Biochemist: The target is the putative catalytic core domain-containing NTP pyrophosphohydrolase MazG from Mesorhizobium.

Target sequence: MARLEELELDGFQRLEALVDRAGADDVGEANALLRRFKGRTDEIDTAIDEFILDFMTLVFVVETGEEGFEKPVRELAGTRLSKLKHLVNVPA

Starting nanobody sequence: QLQLVESGGGLVQAGGSMRLSCAASGSFSEPYMGWHRQAPGKQRELVAAILLDLIRYDDSVKGRFTISRDNTKNTVYLQMNSLKVEDTAVYYCARGGRYDNPRKYWGQGTQVTVSS

In silico complex, binder last:
């Protein structure tokens, strides 16, 4: 059974915190935290792309004040992140 | 560069219907597609929007207005039924949510006037 390394677990905790805040400056940090997972499998790469789309959409919602979308888009981004965390933790 | 072309506005009797269209130029796949309106002396307010697969309406238009999209034409629509005098406003198309730009892009607006 594969297990996440301590640094990978810390990275996911930080990504969860970024989803909670979702400021414009956080997109660069989110990309940096995800870089270590790129290129492992096509499924992981797709999950990264899906998360980044929803996270950048959340940043848009927060920055433009589209309050009616904030909660559901934050939930979508959180769900995408949970899927990615699961995929990284699956045995090869 | 993004250009938004609104059409379909005009004069209509209360109780009537009207459909607004907003076409985006070029290759454009912004996840936010919205209609806002501004009556004289008031702030611009959301009417309806699509964000990803989520749709929201202002409470004042629920059940009367329907937002939809045609991705093959890069166009968003607003079907307005059971129009009321209070729906009179300039209606603006908005797009946004591109990966590196958290700002909305706006059309020039189209006047909708509902007469009693």
């Amino acid at each position: 059974m594969a297990r996440l390394e301590e640094l990978e677990l810390d990275g996911f905790q930080r990504l969860e915190a970024l989803v909670d805040r979702a400021g414009a400056d956080d997109v660069g940090e989110a990309n940096a935290l995800l870089r270590r997972f790129k290129g492992r499998t096509d499924e992981i790469d797709t999950a990264i792309d899906e998360f980044i789309l929803d996270f950048m959409t959340l940043v848009f919602v927060v920055e433009t004040g589209e309050e009616g979308f904030e909660k559901p888009v934050r939930e979508l981004a959180g769900t995408r992140l949970s899927k990615l965390k699961h995929l990284v933790n699956v045995p090869a | 560069q993004l250009q938004l072309v609104e059409s379909g506005g005009g004069l209509v009797q209360a109780g009537g219907s009207m459909r607004l269209s907003c076409a985006a130029s070029g290759s454009f796949s912004e996840p936010y597609m919205g209609w806002h309106r501004q009556a004289p002396g008031k702030q611009r307010e959301l009417v309806a929007a699509i964000l990803l697969d989520l749709i929201r309406y202002d409470d004042s238009v629920k059940g009367r207005f329907t937002i939809s999209r045609d991705n093959t034409k890069n166009t968003v629509y607003l079907q307005m039924n059971s129009l009321k005098v209070e729906d009179t406003a300039v209606y603006y198309c908005a797009r946004g949510g591109r990966y590196d730009n958290p700002r909305k892009y706006w059309g020039q607006g189209t006047q909708v006037t509902v007469s009693s």

Structural biologist: Every structure and effect on binding here is a computer model's prediction, not a measurement.

Biochemist: Numbering each chain sequentially, what does the first round, p.Leu52Met + p.Asp100Gly + p.Arg103Phe, do to the nanobody?

Structural biologist: Leu52 in CDR2 rests on target Thr57. In CDR3, Asp100 grazes target Met56, and Arg103 grazes target Phe60 and Thr64. The variant is predicted to bind worse, so the start remains the working design. The model cannot place it reliably, and no single edit can be blamed.

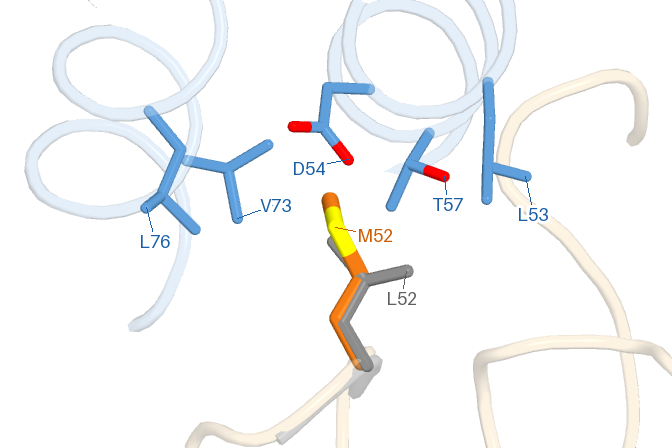
The p.Leu52Met edit is overlaid on the earlier pose near target Thr57, with the old side chain gray, the new one orange and target residues blue. Each close-up shows one of several predicted models, with close polar atoms joined by dashes; the description keeps to bonds found in a majority of the models.

Biochemist: What about p.Arg56Glu?

Structural biologist: Arg56 in CDR2 lies against target Gly68 and Phe69. The edit is expected to reduce affinity. No trustworthy pose emerges, but a shorter, oppositely charged side chain may suit this spot less well in the starting nanobody.

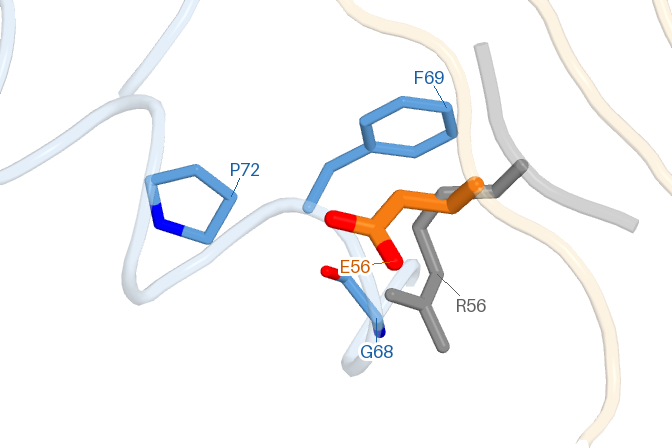
The p.Arg56Glu edit is shown beside target Gly68, Phe69 and Pro72.

Biochemist: And p.Pro31Trp + p.Tyr32Leu + p.Ala49Ser + p.Tyr99Asp?

Structural biologist: In CDR1, Pro31 skims target Thr57, while Tyr32 packs against target Phe60 and Glu66, hydrogen bonding to the latter. Ala49 meets target Phe69, and Tyr99 brushes target Met56. This is expected to be a much weaker binder, with no dependable pose. Losing Tyr32's ring and hydroxyl is one plausible cause among the four edits.

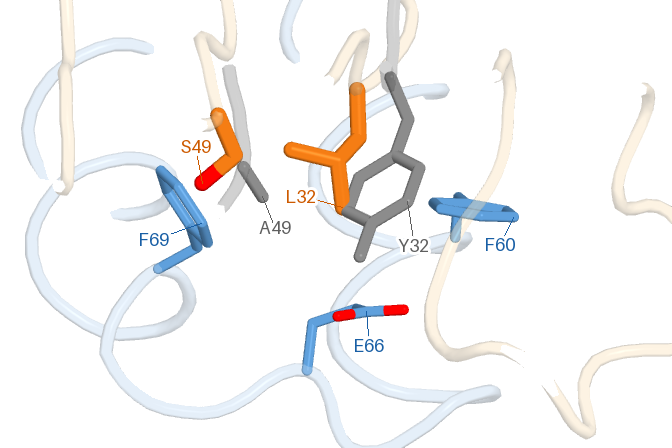
The p.Tyr32Leu + p.Ala49Ser edits appear with target Phe60, Glu66 and Phe69.

Biochemist: How does p.Arg56Lys fare?

Structural biologist: It replaces the arginine on target Gly68 and Phe69, and predicted binding is about the same, so the working design stays. Lysine keeps the Phe69 contact, probably because its long carbon chain can lie against the ring much as arginine's does.

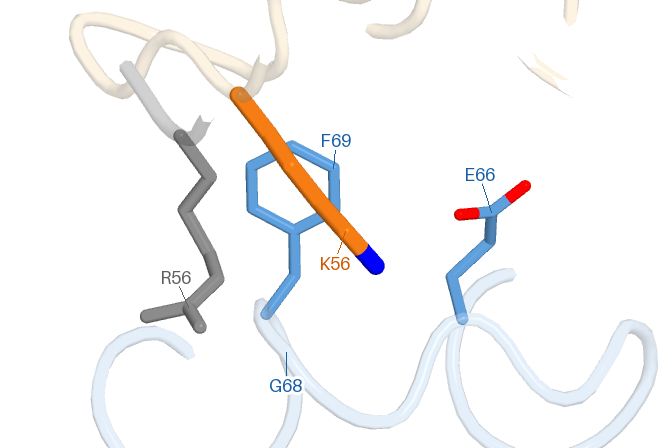
Target Glu66, Gly68 and Phe69 are drawn around p.Arg56Lys.

Biochemist: What happens with p.Tyr99Gly?

Structural biologist: This CDR3 tyrosine only brushes target Met56. The edit is predicted to boost binding greatly and enters the working design. Glycine makes similarly faint contact, so contacts don't explain the gain. Perhaps shedding the ring relieves crowding, or glycine permits a backbone turn that seats the loop better.

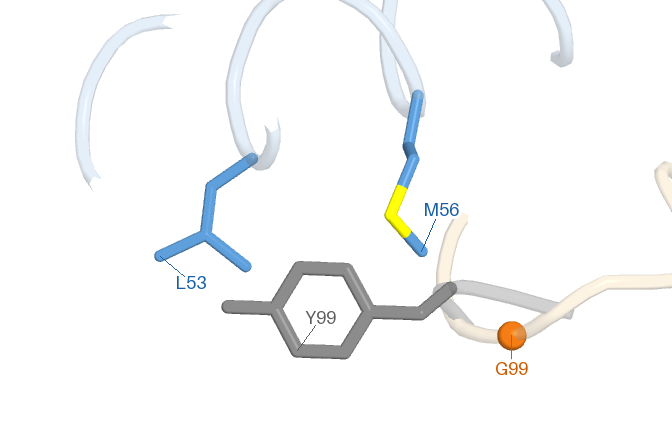
The p.Tyr99Gly edit is shown near target Leu53 and Met56.

Biochemist: On that background, what about p.Asp53Gly + p.Arg56Asn + p.Gly97Thr + p.Lys104Leu?

Structural biologist: The binder's Asp53 has no steady partner, Arg56 meets target Gly68 and Phe69, and Gly97 skims target Met56, Thr57 and Phe60. Lys104 lies along target Phe60 and Thr64 and forms a salt bridge with target Glu66. By the model, this variant is far less likely to bind. Asn56 keeps both contacts and binder Arg98 gains target Thr57, but Leu104 loses Glu66. The missing charge pair may matter, though this round doesn't isolate it.

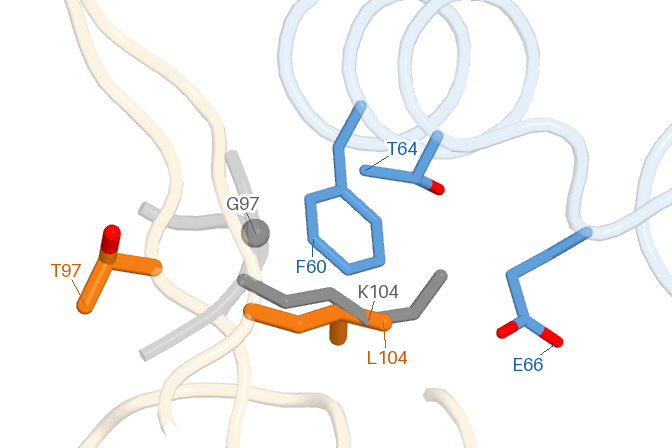
The p.Lys104Leu + p.Gly97Thr edits appear with target Phe60, Thr64 and Glu66.

Biochemist: What does p.Arg56Phe do?

Structural biologist: It puts a ring where arginine meets target Gly68 and Phe69, and the variant is predicted to bind much worse. Its placement is uncertain. Aromatic rings often pair well, but this one may be too broad and rigid to fit against the target's helix.

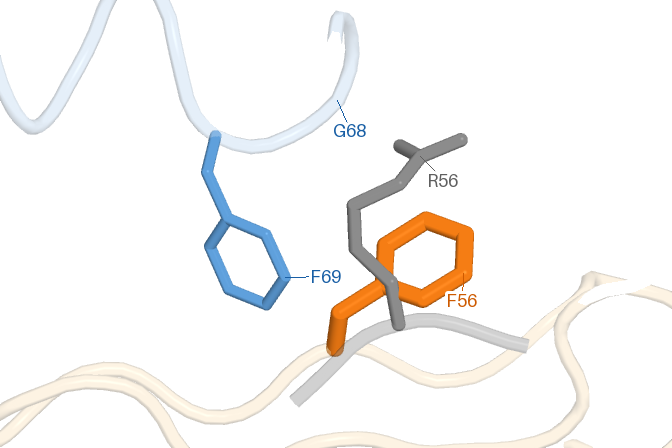
Target Gly68 and Phe69 are shown with p.Arg56Phe.

Biochemist: And p.Arg56Leu?

Structural biologist: Again arginine's partners are target Gly68 and Phe69. The edit is predicted to diminish binding. Leucine still touches both, so the contacts offer no explanation; possibly the site is partly exposed and prefers a polar tip.

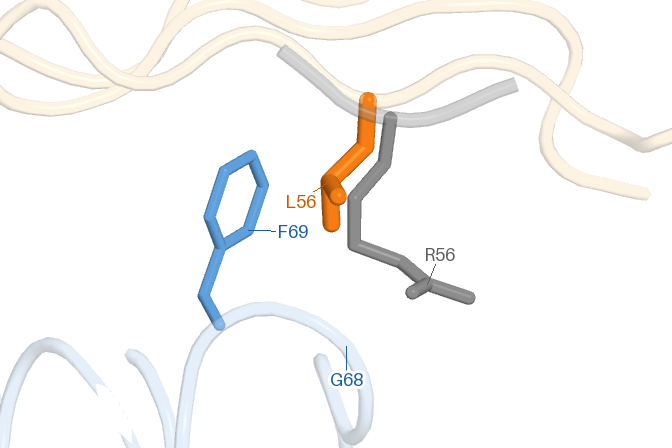
The p.Arg56Leu edit is drawn beside target Gly68 and Phe69.

Biochemist: How about p.Ile50Asn + p.Arg56Glu + p.Gly97Ala + p.Asp100Pro?

Structural biologist: Ile50 grazes target Phe69, and Arg56 rests on that ring and target Gly68. Gly97 skims target Met56, Thr57 and Phe60, while Asp100 now has no steady contact. The combination is expected to enhance affinity and becomes the working design. Glu56 keeps arginine's partners, Ala97 brushes target Phe60, and Pro100 just reaches target Ala24. Binder Arg98 gains packing on target Thr57 and Phe60, while binder Pro102 loses target Val59. Since Glu56 alone is unfavorable in the starting nanobody, a reshaped CDR3 may be compensating.

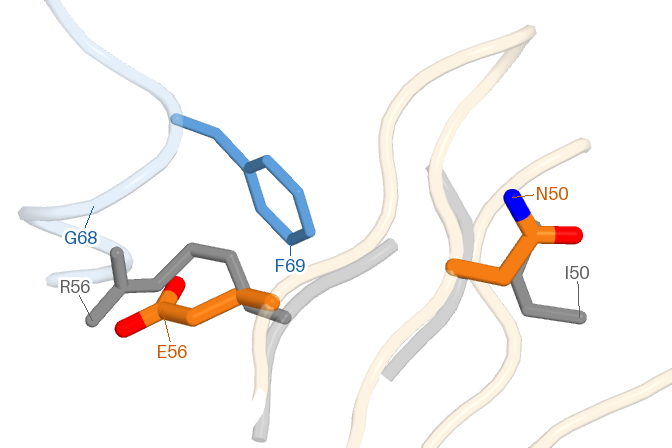
The p.Arg56Glu + p.Ile50Asn edits appear with target Gly68 and Phe69.

Biochemist: What comes of p.Tyr32Leu + p.Asp53Gly + p.Gly99Ser?

Structural biologist: Tyr32 now touches target Phe60, Glu66 and Phe69, retaining its hydrogen bond. Asp53 has no regular partner, and Gly99 grazes target Met56. A much weaker binder is expected, and no reliable pose results. Leucine cannot hydrogen bond to Glu66 through its side chain, and serine may restrict CDR3, but their effects are inseparable here.

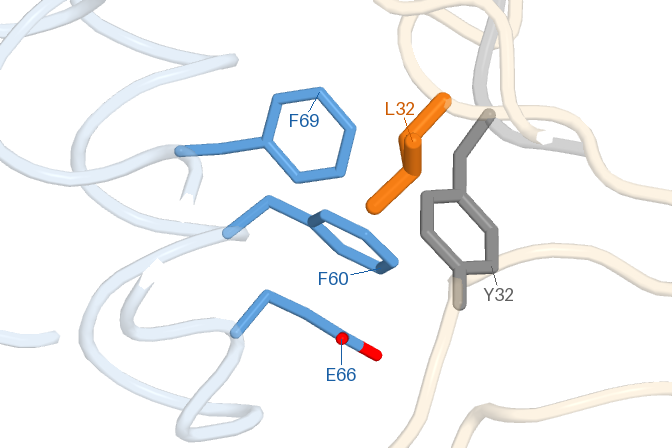
The p.Tyr32Leu edit is shown among target Phe60, Glu66 and Phe69.

Biochemist: And p.Pro31Ile + p.Asn50Ile + p.Glu56Asn?

Structural biologist: Pro31 makes no lasting contact, Asn50 brushes target Phe69, and Glu56 lies on target Gly68 and Phe69. This variant is predicted to bind better, and all three edits join the working design. Positions 50 and 56 keep their partners, while Ile31 packs against target Thr57 and Phe60. Binder Leu51 also reaches Phe60, as binder Arg98 and Lys104 leave it. Arg98 trades packing on target Thr57 for packing on target Leu53 and a hydrogen bond to its backbone. More hydrophobic cover for Phe60 plausibly contributes.

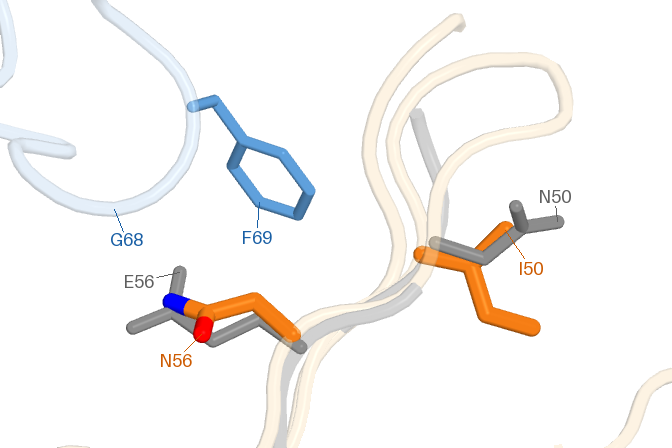
The p.Glu56Asn + p.Asn50Ile edits are drawn with target Gly68 and Phe69.

Biochemist: What about p.Pro100Asp?

Structural biologist: Pro100 scarcely reaches target Ala24. The edit is expected to reduce affinity sharply, leaving no convincing pose. So faint a contact hardly explains that. Proline may hold CDR3 in a useful shape, or aspartate's charge may be unwelcome here.

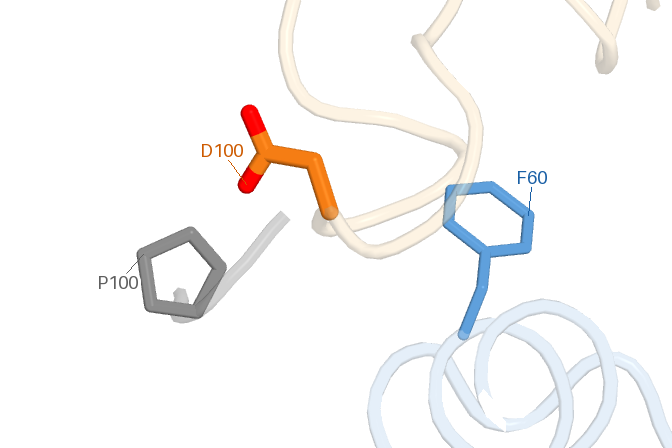
The p.Pro100Asp edit is overlaid on the earlier pose, with target Phe60 drawn.

Biochemist: How does p.Tyr32Leu + p.Ala97Thr + p.Arg98His + p.Pro102Thr do?

Structural biologist: Tyr32 contacts target Phe60, Glu66 and Phe69, and Ala97 grazes Phe60. Arg98 packs against target Leu53 and Met56, hydrogen bonding to the Leu53 backbone and target Thr57. Pro102 sits on target Phe60 and Glu63. The model makes this variant far less likely to bind. Leu32 keeps Phe60 and meets target Glu67 but loses Glu66 and Phe69; His98 retains only Met56, and Thr102 only Phe60. Binder His36 picks up Glu66 and Glu67, hydrogen bonding to the latter, which apparently cannot offset the losses.

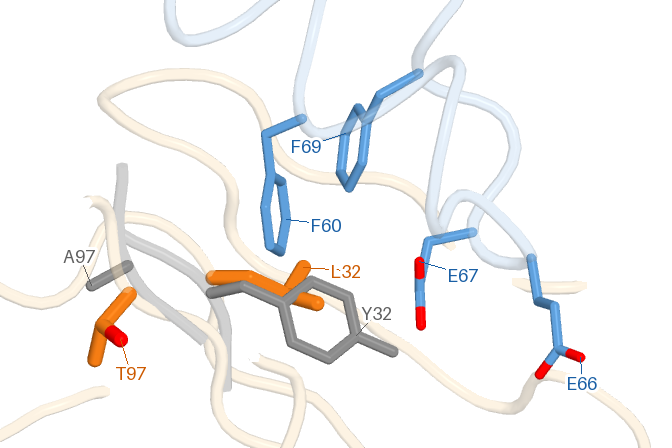
The p.Tyr32Leu + p.Ala97Thr edits appear with target Phe60, Glu66, Glu67 and Phe69.

Biochemist: What about p.Ser29Asn + p.Ile31Pro + p.Met33Leu?

Structural biologist: Of these CDR1 residues, only Ile31 steadily touches the target, at Thr57 and Phe60. The set is predicted to diminish binding. None of the replacements holds a contact, although binder Arg98 regains packing on Thr57 and binder Lys104 on Phe60. Losing isoleucine's hydrophobic surface is a likely cause, but the other edits could alter the loop.

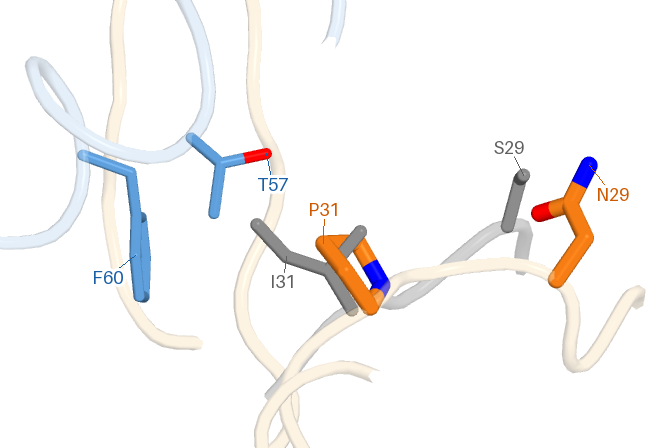
The p.Ile31Pro + p.Ser29Asn edits are shown with target Thr57 and Phe60.

Biochemist: And p.Leu51Phe?

Structural biologist: Leu51 in CDR2 nestles among target Thr57, Phe60 and Phe69. With phenylalanine, the nanobody is predicted to bind far worse and cannot be placed with confidence. The side chain is still hydrophobic, which suggests a problem of size or shape.

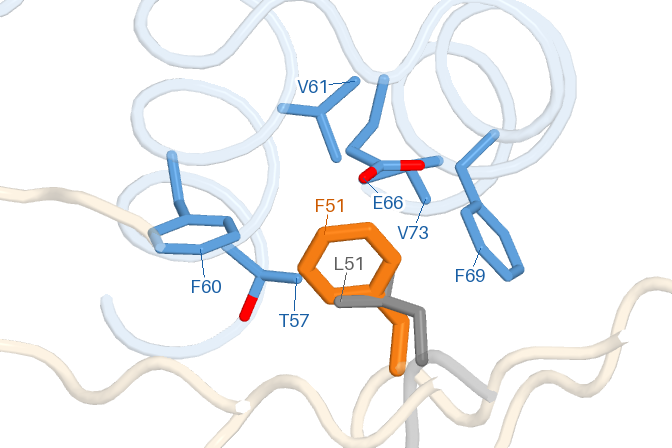
Target residues including Thr57, Phe60, Val61 and Phe69 surround p.Leu51Phe.

Biochemist: What does p.Pro102Gly do?

Structural biologist: Pro102 in CDR3 rests against target Phe60 and Glu63. The variant is expected to be a weaker binder. Glycine only skims those residues and target Thr64, so removing the proline ring probably costs both packing and loop stiffness.

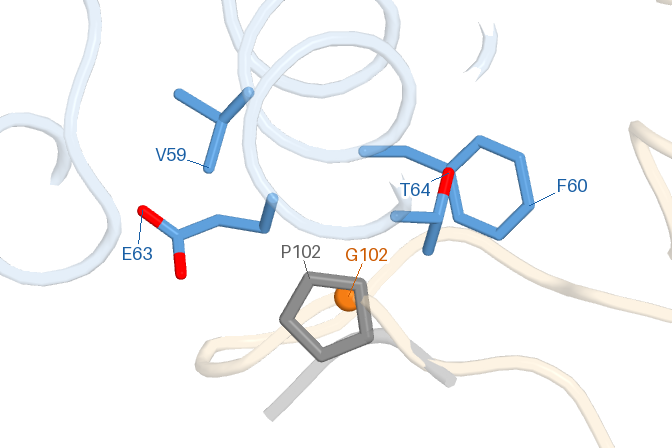
The p.Pro102Gly edit is drawn with target Val59, Phe60, Glu63 and Thr64.

Biochemist: How about p.Leu51Arg?

Structural biologist: This replaces the leucine between target Thr57, Phe60 and Phe69, and is expected to reduce affinity greatly. There is no credible pose to inspect. As with phenylalanine, the space may be too tight, and arginine would also bury a charge among largely nonpolar neighbors.

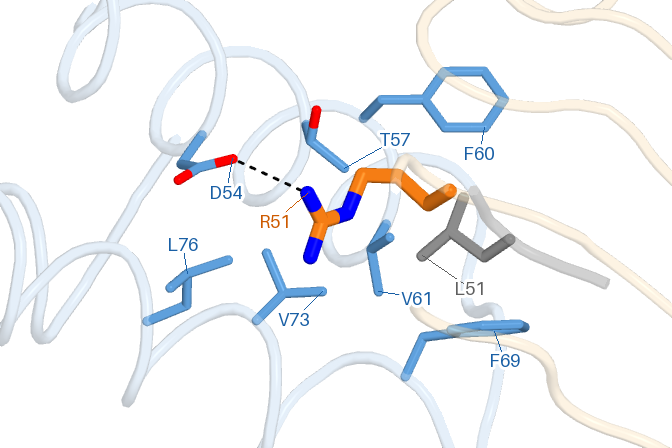
The p.Leu51Arg edit appears among target residues including Thr57, Phe60, Phe69 and Val73.

Biochemist: Which design ranks highest overall?

Structural biologist: The working design from round eleven, which is predicted to bind far better than the start. It carries p.Pro31Ile + p.Arg56Asn + p.Gly97Ala + p.Tyr99Gly + p.Asp100Pro, with position 50 back to isoleucine.

Its sequence: QLQLVESGGGLVQAGGSMRLSCAASGSFSEIYMGWHRQAPGKQRELVAAILLDLINYDDSVKGRFTISRDNTKNTVYLQMNSLKVEDTAVYYCARGARGPNPRKYWGQGTQVTVSS

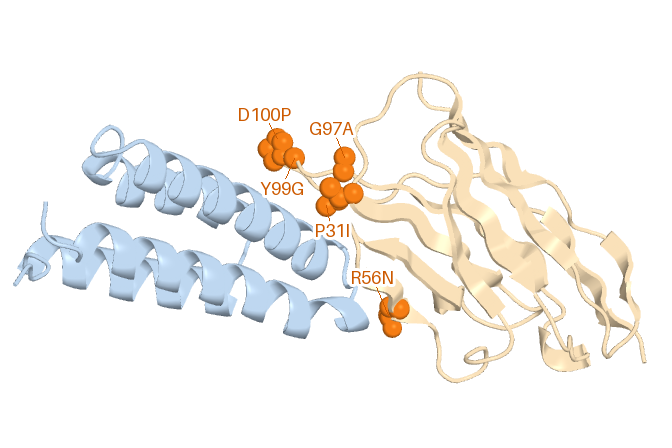
The final complex shows the target in pale blue and the binder in pale orange, with side chains that differ from the start as orange spheres.

Biochemist: So what does this target want from a binder?

Structural biologist: The predictions favor close hydrophobic cover of the target's helical surface around Thr57, Phe60 and Phe69. The binder supplies it with Leu51 and Pro102, both supported by single edits, alongside Ile31, Ala49, Leu52 and Leu54. They also favor polar anchors: binder Tyr32 and Lys104 for target Glu66, and binder Arg98 for target Thr57 and the Leu53 backbone. Those anchors change only in combinations, so their individual worth is less certain.

In CDR3, the model prefers glycine at 99 and proline at 100 despite minimal contact, probably for loop shape. Binder position 56 accommodates several polar side chains, depending on the background. The predictions argue against leucine or phenylalanine there, a bulky ring or charge at 51, tyrosine at 99, aspartate at 100 and glycine at 102.